Mutational analysis of a nanobody designed against a DUF541 protein

The target was a DUF541 domain-containing protein from Bacteroidota.

Target sequence: MKKLALFLLPFISFCGMSQTKNFIDQAHLETTAKVDTLVSPDRIYLNITISEKDTKGKISPEELENNMNNKLKSMGIATDKQLVLKDLSSNFQKYFFKQQDIQKSKNYSLVVNSALTAGKVMMGLEQINISNISLEKTEYANMESLLLTLKSKAIKKAKMQALAMTKPLNQALGNALYISDNSNFMNPYNNRMLGIQMKTAKASQENDSLPPIDIEFEKILVETEVRVVFKLD

Starting nanobody, numbered sequentially along the chain: QVQLQESGGGLVQAGGSLRLSCAASGSISSNNLMGWYRQAPGKQREFVAISGRTSVLYAGSVKGRFTISRDNAKNTVYLQMNSLEPEDTAVYYCNVDRGSGNYWGQGTQVTVSA

In silico complex, binder last:
């Protein structure tokens, strides 16, 4: 048993020697700072499915497509840039609820800039008997720029924290010796069925008002954390 | 070809209520969108509420306080405005969207005093 204990002691010592040799052999201060923000989505992607079934076979798929395109244009949508026909073979099972709709339908992706515009699109397309519309996803268009801004703010916060610690010691804060960062964002969208498919809801007993479309997009949490090692003196 | 006449604006104290009406003449169907926009001095015209055939849509700032309703037999759209705030002060415009074109009323002034 002493031989086993002796072998363990040397291995423990070598593990200790393999600990991070601090590449900073000078007086230093390490601090971390985290910043975050909430942003509203400004890109909303809608899945739109048109089918001959929607017109009971009276209007061809090409005519339905033309009607949709014209309606979207009348709402100020640049369909040549904002509307895309999806590849049915690659996305087929993700976008259909019933097998029988597969043979006579076209699927589109439409990007709009706000929940309000998404609601108006749904109402406008309903006017021409296009009601198979669902939310695909939401995005924030300037995410890359936002992340750079958050990194800058996090570094400023780390410096402020470091200065608060050096002042009581009468020490000067030097240059940064090491910087690392980690950035995350979370898009916690709730997949809510669009109001066009909802059962009638009464807002009041007066005038039997139509049910409101309830379109709500959760804000995206974006955060950055930095670790900065400053030289002292 | 479509003429719109708003009524029901006026002066009201904060917390009060008003009901706007807009009668449309000309060729209007129940599939047309009818609604309300507003414009405060020095600001862009903004959406308030719209009624379609099977549903309605509200701007977030008025949801829960305003109710849009429609009488298709009279080609008239209403806006019941409750719990009015000074920020609701604006000229309110009726709108009809026929798909091929938008038609606007002349507007009615709503003023909400503190």
């Amino acid at each position: 048993m002493k031989k086993l204990a002796l072998f363990l002691l040397p291995f423990i010592s070598f593990c200790g020697m393999s600990q991070t040799k601090n590449f900073i052999d000078q007086a230093h201060l390490e601090t971390t700072a985290k910043v975050d923000t909430l942003v509203s989505p400004d890109r909303i992607y809608l899945n739109i499915t048109i089918s001959e079934k929607d017109t009971k076979g009276k209007i061809s798929p090409e005519e339905l497509e033309n009607n949709m395109n014209n309606k979207l244009k009348s709402m100020g949508i640049a369909t040549d840039k904002q509307l895309v026909l999806k590849d049915l073979s690659s996305n087929f099972q993700k976008y259909f609820f019933k097998q029988q709709d597969i043979q006579k339908s076209k699927n589109y992706s439409l990007v709009v800039n706000s929940a309000l515009t998404a609601g108006k699109v749904m109402m406008g397309l309903e006017q021409i008997n296009i009601s198979n519309i669902s939310l695909e996803k939401t995005e924030y268009a300037n995410m890359e720029s936002l992340l750079l801004t958050l990194k800058s703010k996090a570094i400023k916060k780390a410096k402020m924290q470091a200065l608060a610690m050096t002042k009581p010691l009468n020490q000067a804060l030097g240059n940064a010796l090491y910087i690392s960062d980690n950035s995350n964002f979370m898009n916690p969208y709730n997949n809510r069925m669009l109001g066009i498919q909802m059962k009638t809801a009464k807002a009041s007993q007066e005038n039997d008002s139509l049910p409101p479309i309830d379109i709500e997009f959760e804000k995206i949490l974006v955060e950055t954390e930095v670790r900065v090692v400053f030289k002292l003196d | 070809q479509v003429q719109l006449q708003e009524s029901g604006g006026g002066l009201v104290q904060a917390g009060g209520s008003l009901r706007l009406s807009c009668a449309a003449s000309g060729s209007i169907s129940s599939n047309n969108l009818m609604g309300w926009y507003r414009q405060a001095p020095g600001k862009q015209r903004e959406f308030v509420a719209i009624s379609g055939r099977t549903s309605v849509l509200y701007a977030g700032s008025v949801k829960g306080r305003f109710t849009i309703s429609r009488d298709n037999a009279k080609n008239t759209v209403y806006l019941q405005m409750n719990s009015l705030e000074p920020e609701d002060t604006a000229v309110y415009y009726c709108n009809v969207d026929r798909g091929s074109g938008n038609y606007w009323g002349q507007g009615t002034q709503v003023t909400v005093s503190a």

Every structure and binding outcome described here came from computation rather than experiment.

1. With N32D+S100V, predicted binding went up. In CDR1 of the binder, D32 only grazed target Q127, as N32 had, and neither serine nor valine at position 100 in CDR3 made a steady contact. The neighbouring binder residue N31 gained packing against Q127, which suggested an indirect benefit, although neither mutation could be credited alone. This mutant became the baseline.

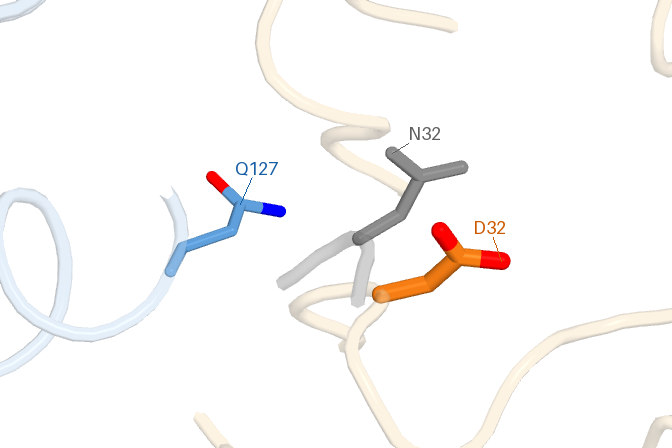
N32D beside target Q127, with the old side chain in gray, the new one in orange and the target in blue. In every panel, a dashed line is a polar contact in that particular model; only those that persist from model to model count as bonds in the text.

2. Predicted affinity after V56D+L57F was greatly reduced. In the baseline's CDR2, V56 had packed against target loop residues L210 and P212 and formed backbone hydrogen bonds with P211 and I213, while binder L57 had rested on the target helix at L116, G119, K120 and M123. The mutant could not be placed reliably on the target. A charged aspartate against the nonpolar loop was a plausible cause, but the phenylalanine may have contributed.

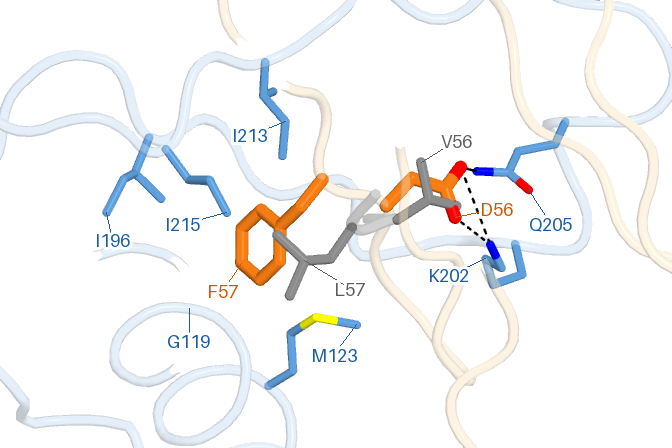
V56D+L57F with surrounding target residues, including G119, M123, I196, I213 and I215.

3. L33T seemed to hurt binding in the model. L33 in CDR1 had packed against Q127 of the target helix, which threonine scarcely reached. Binder L57 gained a contact with target I213, but this apparently did not make up for losing the longer, more hydrophobic side chain.

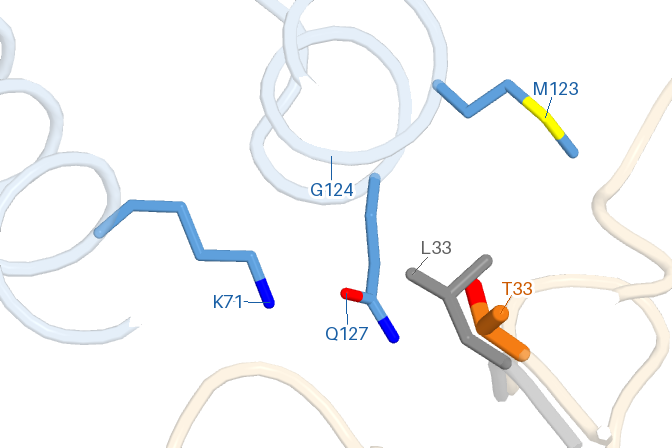
L33T near target K71, M123, G124 and Q127.

4. The binder bearing I50S+G52D was predicted to underperform the baseline by a wide margin. In CDR2, I50 had packed on target M123, and G52 had lightly touched target M123 and L210. No dependable binding arrangement emerged for the mutant. Removing a hydrophobic side chain and adding a charge could each have been costly beside these nonpolar residues.

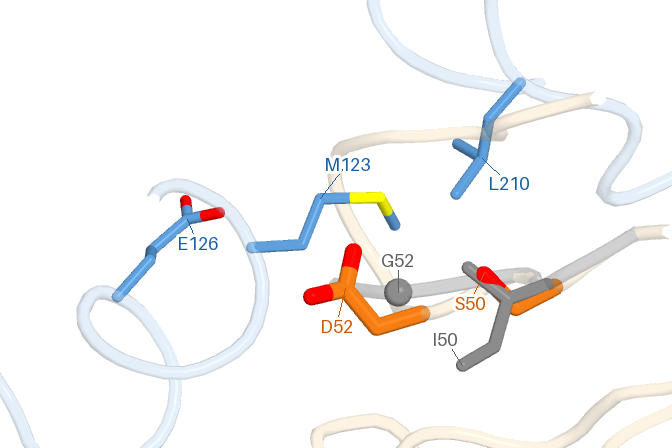
I50S+G52D laid onto the earlier design's pose, with target M123, E126 and L210.

5. With N31H, computed binding went down. N31 in CDR1 had packed on target Q127 and made hydrogen bonds both through its own backbone and to the backbone of Q127. Histidine kept only the bond from its own backbone, suggesting that the ring fitted this spot less well than the compact amide.

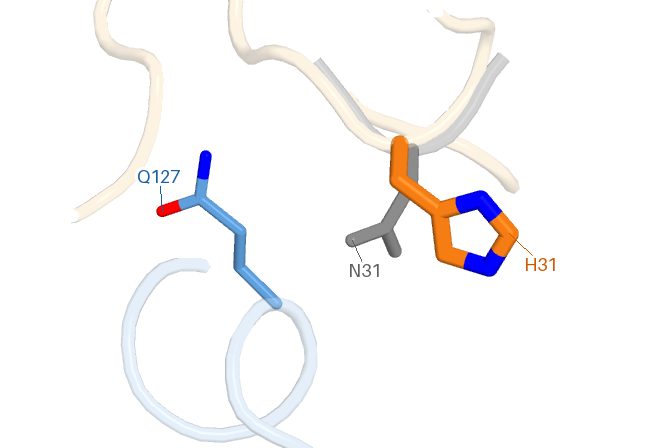
N31H beside target Q127.

6. Modelled affinity after L57Y was improved. Like leucine, the CDR2 tyrosine packed on target L116 and G119, but it exchanged contacts with K120 and M123 for I213 and I215, and hydrogen-bonded to the target backbone at A115. Its ring and hydroxyl probably suited a largely hydrophobic site with a polar backbone group within reach. Elsewhere in the binder, Y37 gained a hydrogen bond to target K120, and S55 shifted its packing from target I213 to I196. The apparent costs were that binder R53 lost its salt bridge with target E126 and binder K63 approached the similarly charged target R192. L57Y joined N32D+S100V in the baseline.

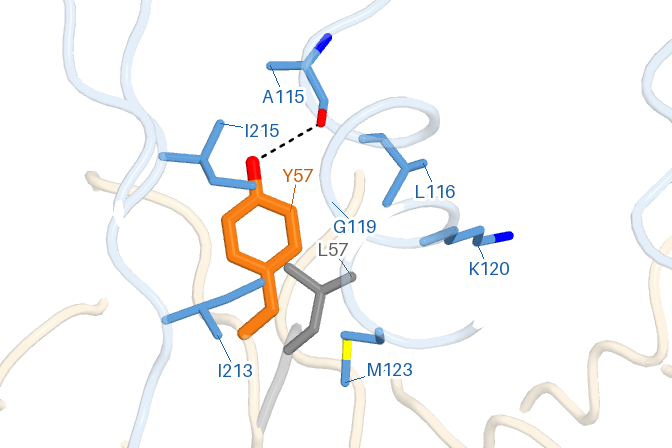
L57Y among target A115, L116, G119, K120, M123, I213 and I215.

7. V56P appeared to hurt predicted binding severely. Whereas valine had held CDR2 against target residues L210 to I213, the mutant had no trustworthy placement. Proline lacks an amide hydrogen and restricts the backbone, so it probably disrupted the hydrogen-bond pairing with target P211 and I213.

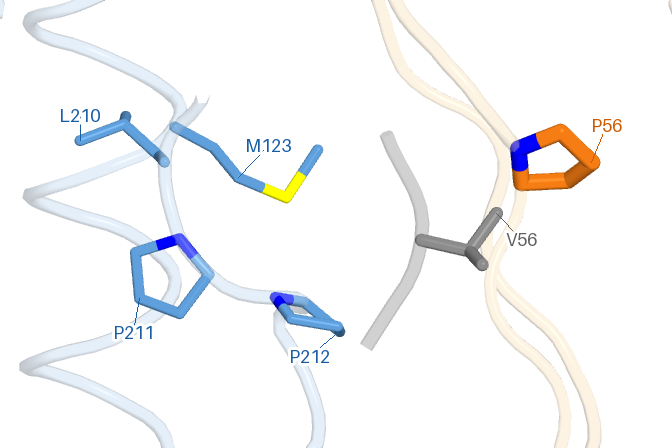
V56P with target M123, L210, P211 and P212.

8. The binder carrying I50E+G99Q fell far short of the baseline in the predictions. Binder I50 had packed on target K120 and M123, while G99 in CDR3 had only brushed target S74, M75 and G76. The mutant's position on the target was left uncertain. Glutamate may have been unwelcome in a packed site even with a lysine nearby, though its effect could not be separated from that of replacing the flexible glycine.

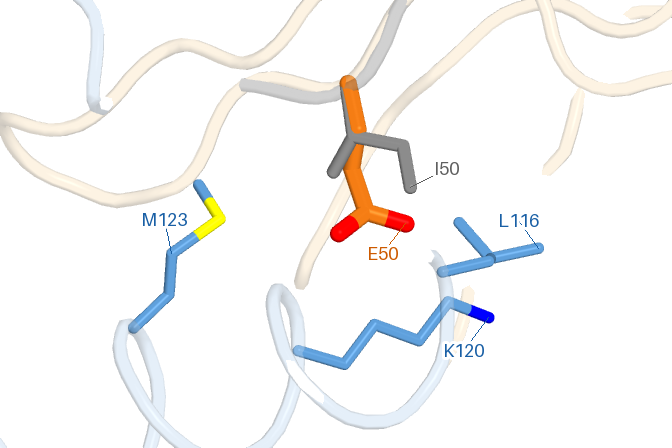
I50E laid onto the earlier design's pose, with target L116, K120 and M123.

9. With S55T+D97A, expected binding went down sharply. S55 in CDR2 had packed on target I196, and D97 in CDR3 had formed a salt bridge with target K120. No reliable complex was obtained for the mutant. Alanine could not preserve the charge pair, a likely penalty, but the extra methyl group of threonine might also have crowded CDR2.

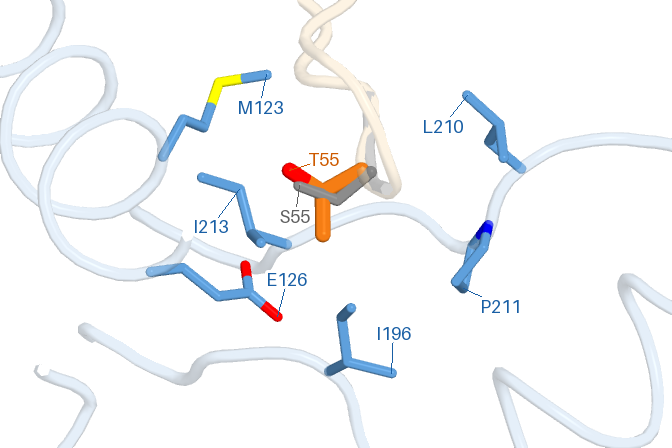
S55T laid onto the earlier design's pose, near target M123, E126, I196, L210, P211 and I213.

10. Computed affinity after G52A+V56T was much reduced. Binder G52 had lain just within reach of target M123 and L210, and binder V56 had paired with the target loop, but the mutant's contacts could not be assigned with confidence. Position 52 may have had little room for a side chain, while threonine introduced a hydroxyl where valine had offered a nonpolar surface.

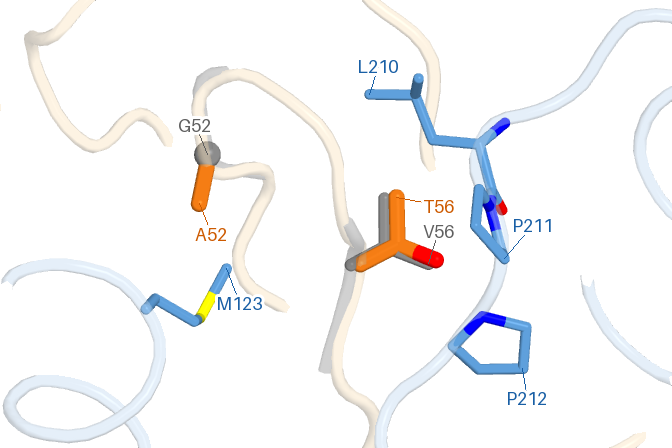
G52A+V56T laid onto the earlier design's pose, with target M123, L210, P211 and P212.

11. R53I+V56T seemed to weaken modelled binding. Binder position 53 touched the target only lightly before and after. T56 kept the backbone pairing and added hydrogen bonds to the target backbone at L210 and P211, but stopped packing on P212. Binder N31 also lost its contacts with target Q127, and binder Y37 its hydrogen bond to target K120. Because V56T still allowed a defined complex here, G52A had probably contributed to the larger loss in the previous mutant.

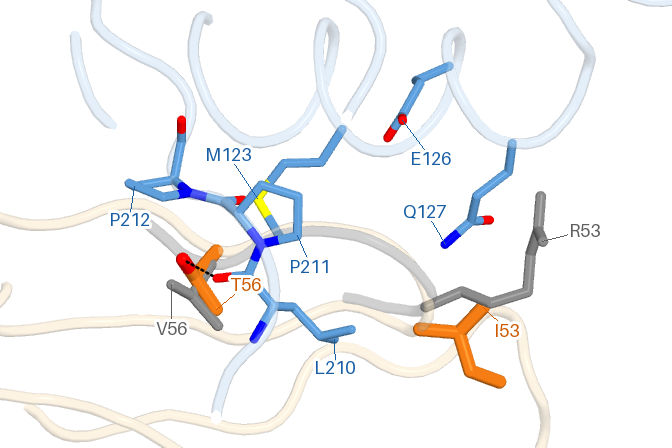
R53I+V56T near target M123, E126, Q127, L210, P211 and P212.

12. The binder bearing N31Q was predicted to underperform the baseline. Glutamine retained the packing and backbone hydrogen bond with target Q127, so local contacts did not explain the result. Hydrogen bonds were lost elsewhere, from binder T54 to target E126, from binder Y57 to target A115, and between the backbones of binder V100 and target S74. The longer side chain may have nudged the whole nanobody out of position.

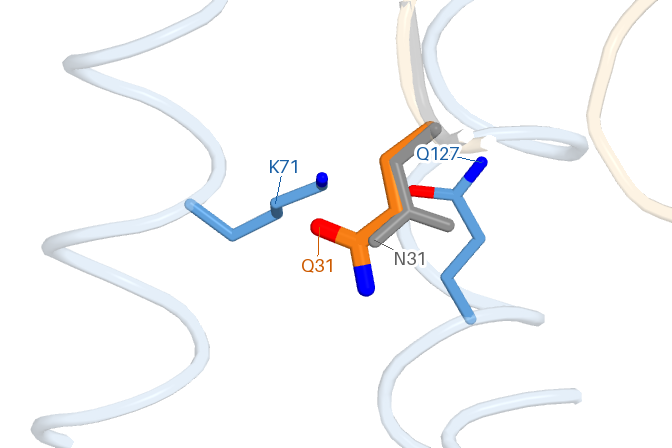
N31Q beside target K71 and Q127.

13. With Y57S, predicted binding dropped steeply. The binder's tyrosine had linked the target helix at A115, L116 and G119 with target I213 and I215, and without it no convincing arrangement was found. Serine also carries a hydroxyl, so the loss pointed to the bulk and reach of the ring as the missing features.

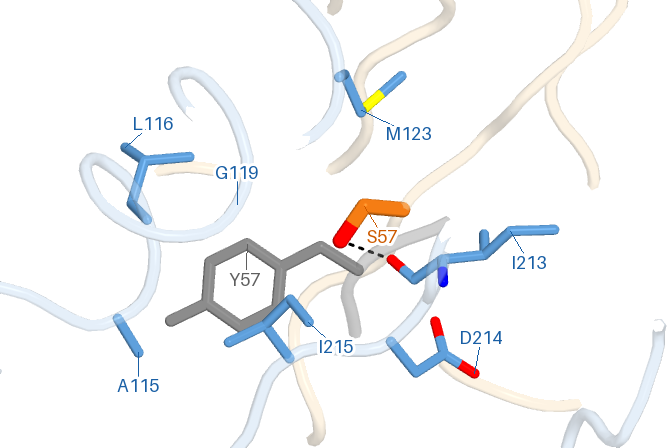
Y57S among target A115, L116, G119, M123, I213, D214 and I215.

14. Expected affinity after V56Y+Y57K was greatly reduced. The original CDR2 pair had gripped both the target loop and the target helix, whereas the mutant could not be positioned with any certainty. Tyrosine may have been too large at position 56, and lysine would have brought a charge into the mostly nonpolar surroundings of position 57.

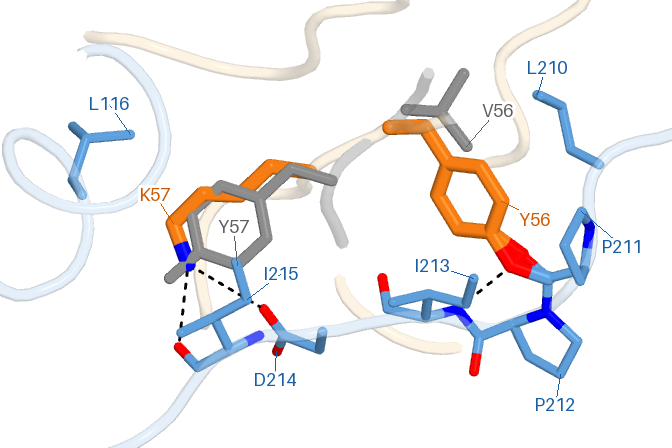
V56Y+Y57K with target L116 and the stretch from L210 to I215.

15. L33P+V56N appeared to damage computed binding heavily. In the baseline, L33 had packed on target K120 and M123, and V56 on target L210 and P212. The mutant gave no dependable structure for comparison. Proline could have distorted CDR1, and the polar asparagine probably matched the hydrophobic target loop poorly, but their separate effects remained unknown.

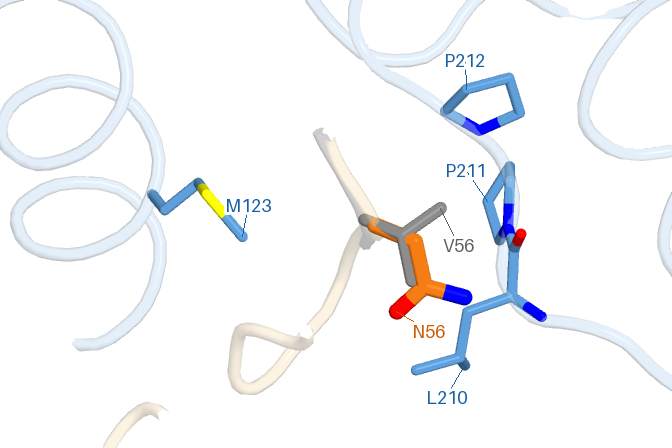
V56N laid onto the earlier design's pose, with target M123, L210, P211 and P212.

16. The binder carrying I50W underperformed the baseline in the model. Tryptophan packed on target K120 and M123 as isoleucine had, but the surrounding contacts changed. Binder L33 traded target K120 for Q127, binder F47 picked up K120, and binder N31 gained a hydrogen bond to the Q127 backbone. Binder Y37 and S55 lost their packing on target L116 and I196, respectively. The large ring seemed to fit only at its neighbours' expense.

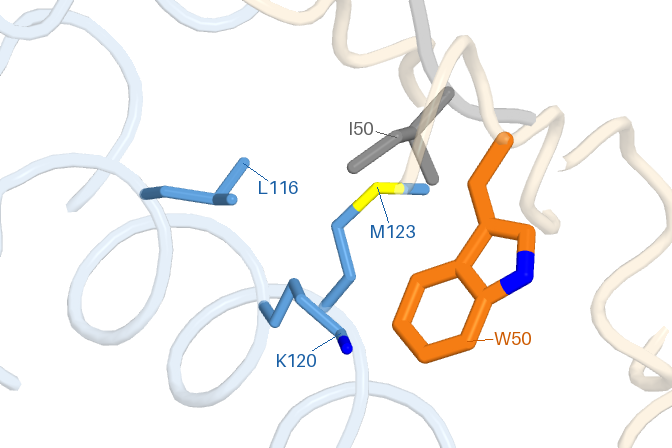
I50W beside target L116, K120 and M123.

17. With R53T, predicted binding stayed about the same. Both side chains at this CDR2 position merely skimmed target Q127 and L210, and arginine had also brushed E126. Binder S55 replaced T54 as the hydrogen-bond partner of target E126, binder Y57 switched its hydrogen bond from the target backbone at A115 to I215, and binder N31 lost its backbone bond to Q127. These changes apparently balanced out, and the baseline was retained.

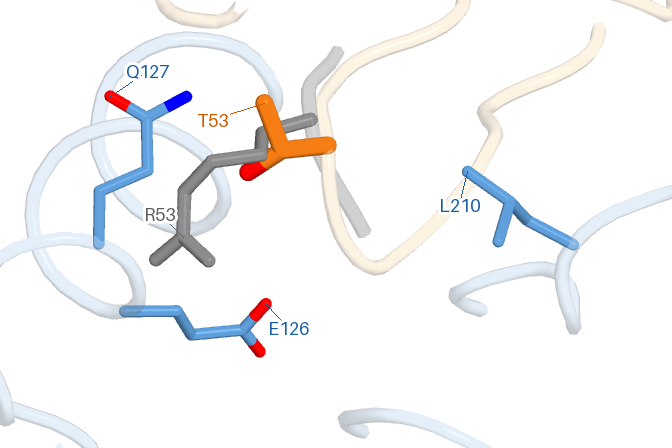
R53T near target E126, Q127 and L210.

The best design overall was mutant 6, which carried N32D+L57Y+S100V. Its interface was modelled with confidence, and it was predicted to bind far better than the starting nanobody.

Final sequence: QVQLQESGGGLVQAGGSLRLSCAASGSISSNDLMGWYRQAPGKQREFVAISGRTSVYYAGSVKGRFTISRDNAKNTVYLQMNSLEPEDTAVYYCNVDRGVGNYWGQGTQVTVSA

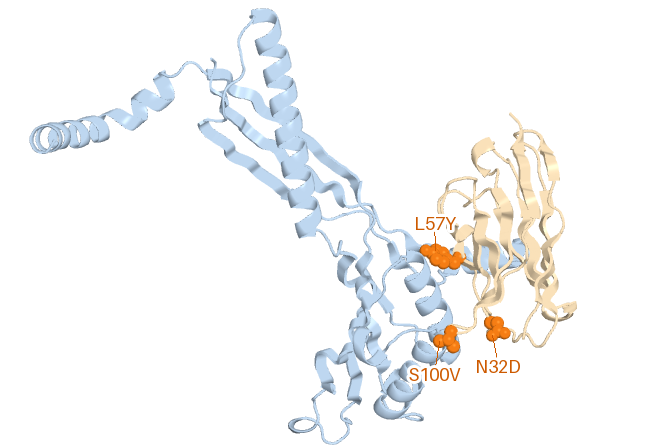
The whole final complex, with the target in pale blue, the binder in pale orange and the side chains that differ from the start as orange spheres.

Taken together, the predictions favoured a binder whose CDR2 bridged the target helix from A115 to Q127 and the target segment from L210 to I215. Tyrosine served best at binder position 57, combining hydrophobic bulk with a hydrogen bond. Valine was preferred at 56, where it offered a compact nonpolar side chain and a backbone able to pair with the target loop. Medium-sized hydrophobic residues at binder positions 33 and 50 covered target K120 and M123, and asparagine at 31 suited target Q127 better than histidine or glutamine. Further support came from framework residues Y37 and F47 on target L116, binder Y37 and D97 as polar partners of target K120, and a CDR2 hydrogen bond to target E126. D32 and V100 were favoured as a pair in the binder, and position 53 tolerated threonine.

The predictions disfavoured proline at binder position 56, serine at 57, threonine at 33 and tryptophan at 50. On the less direct evidence of combined mutations, they also argued against replacing binder G52 or D97, adding a charge at 57, or putting polar or charged side chains at 50 and 56.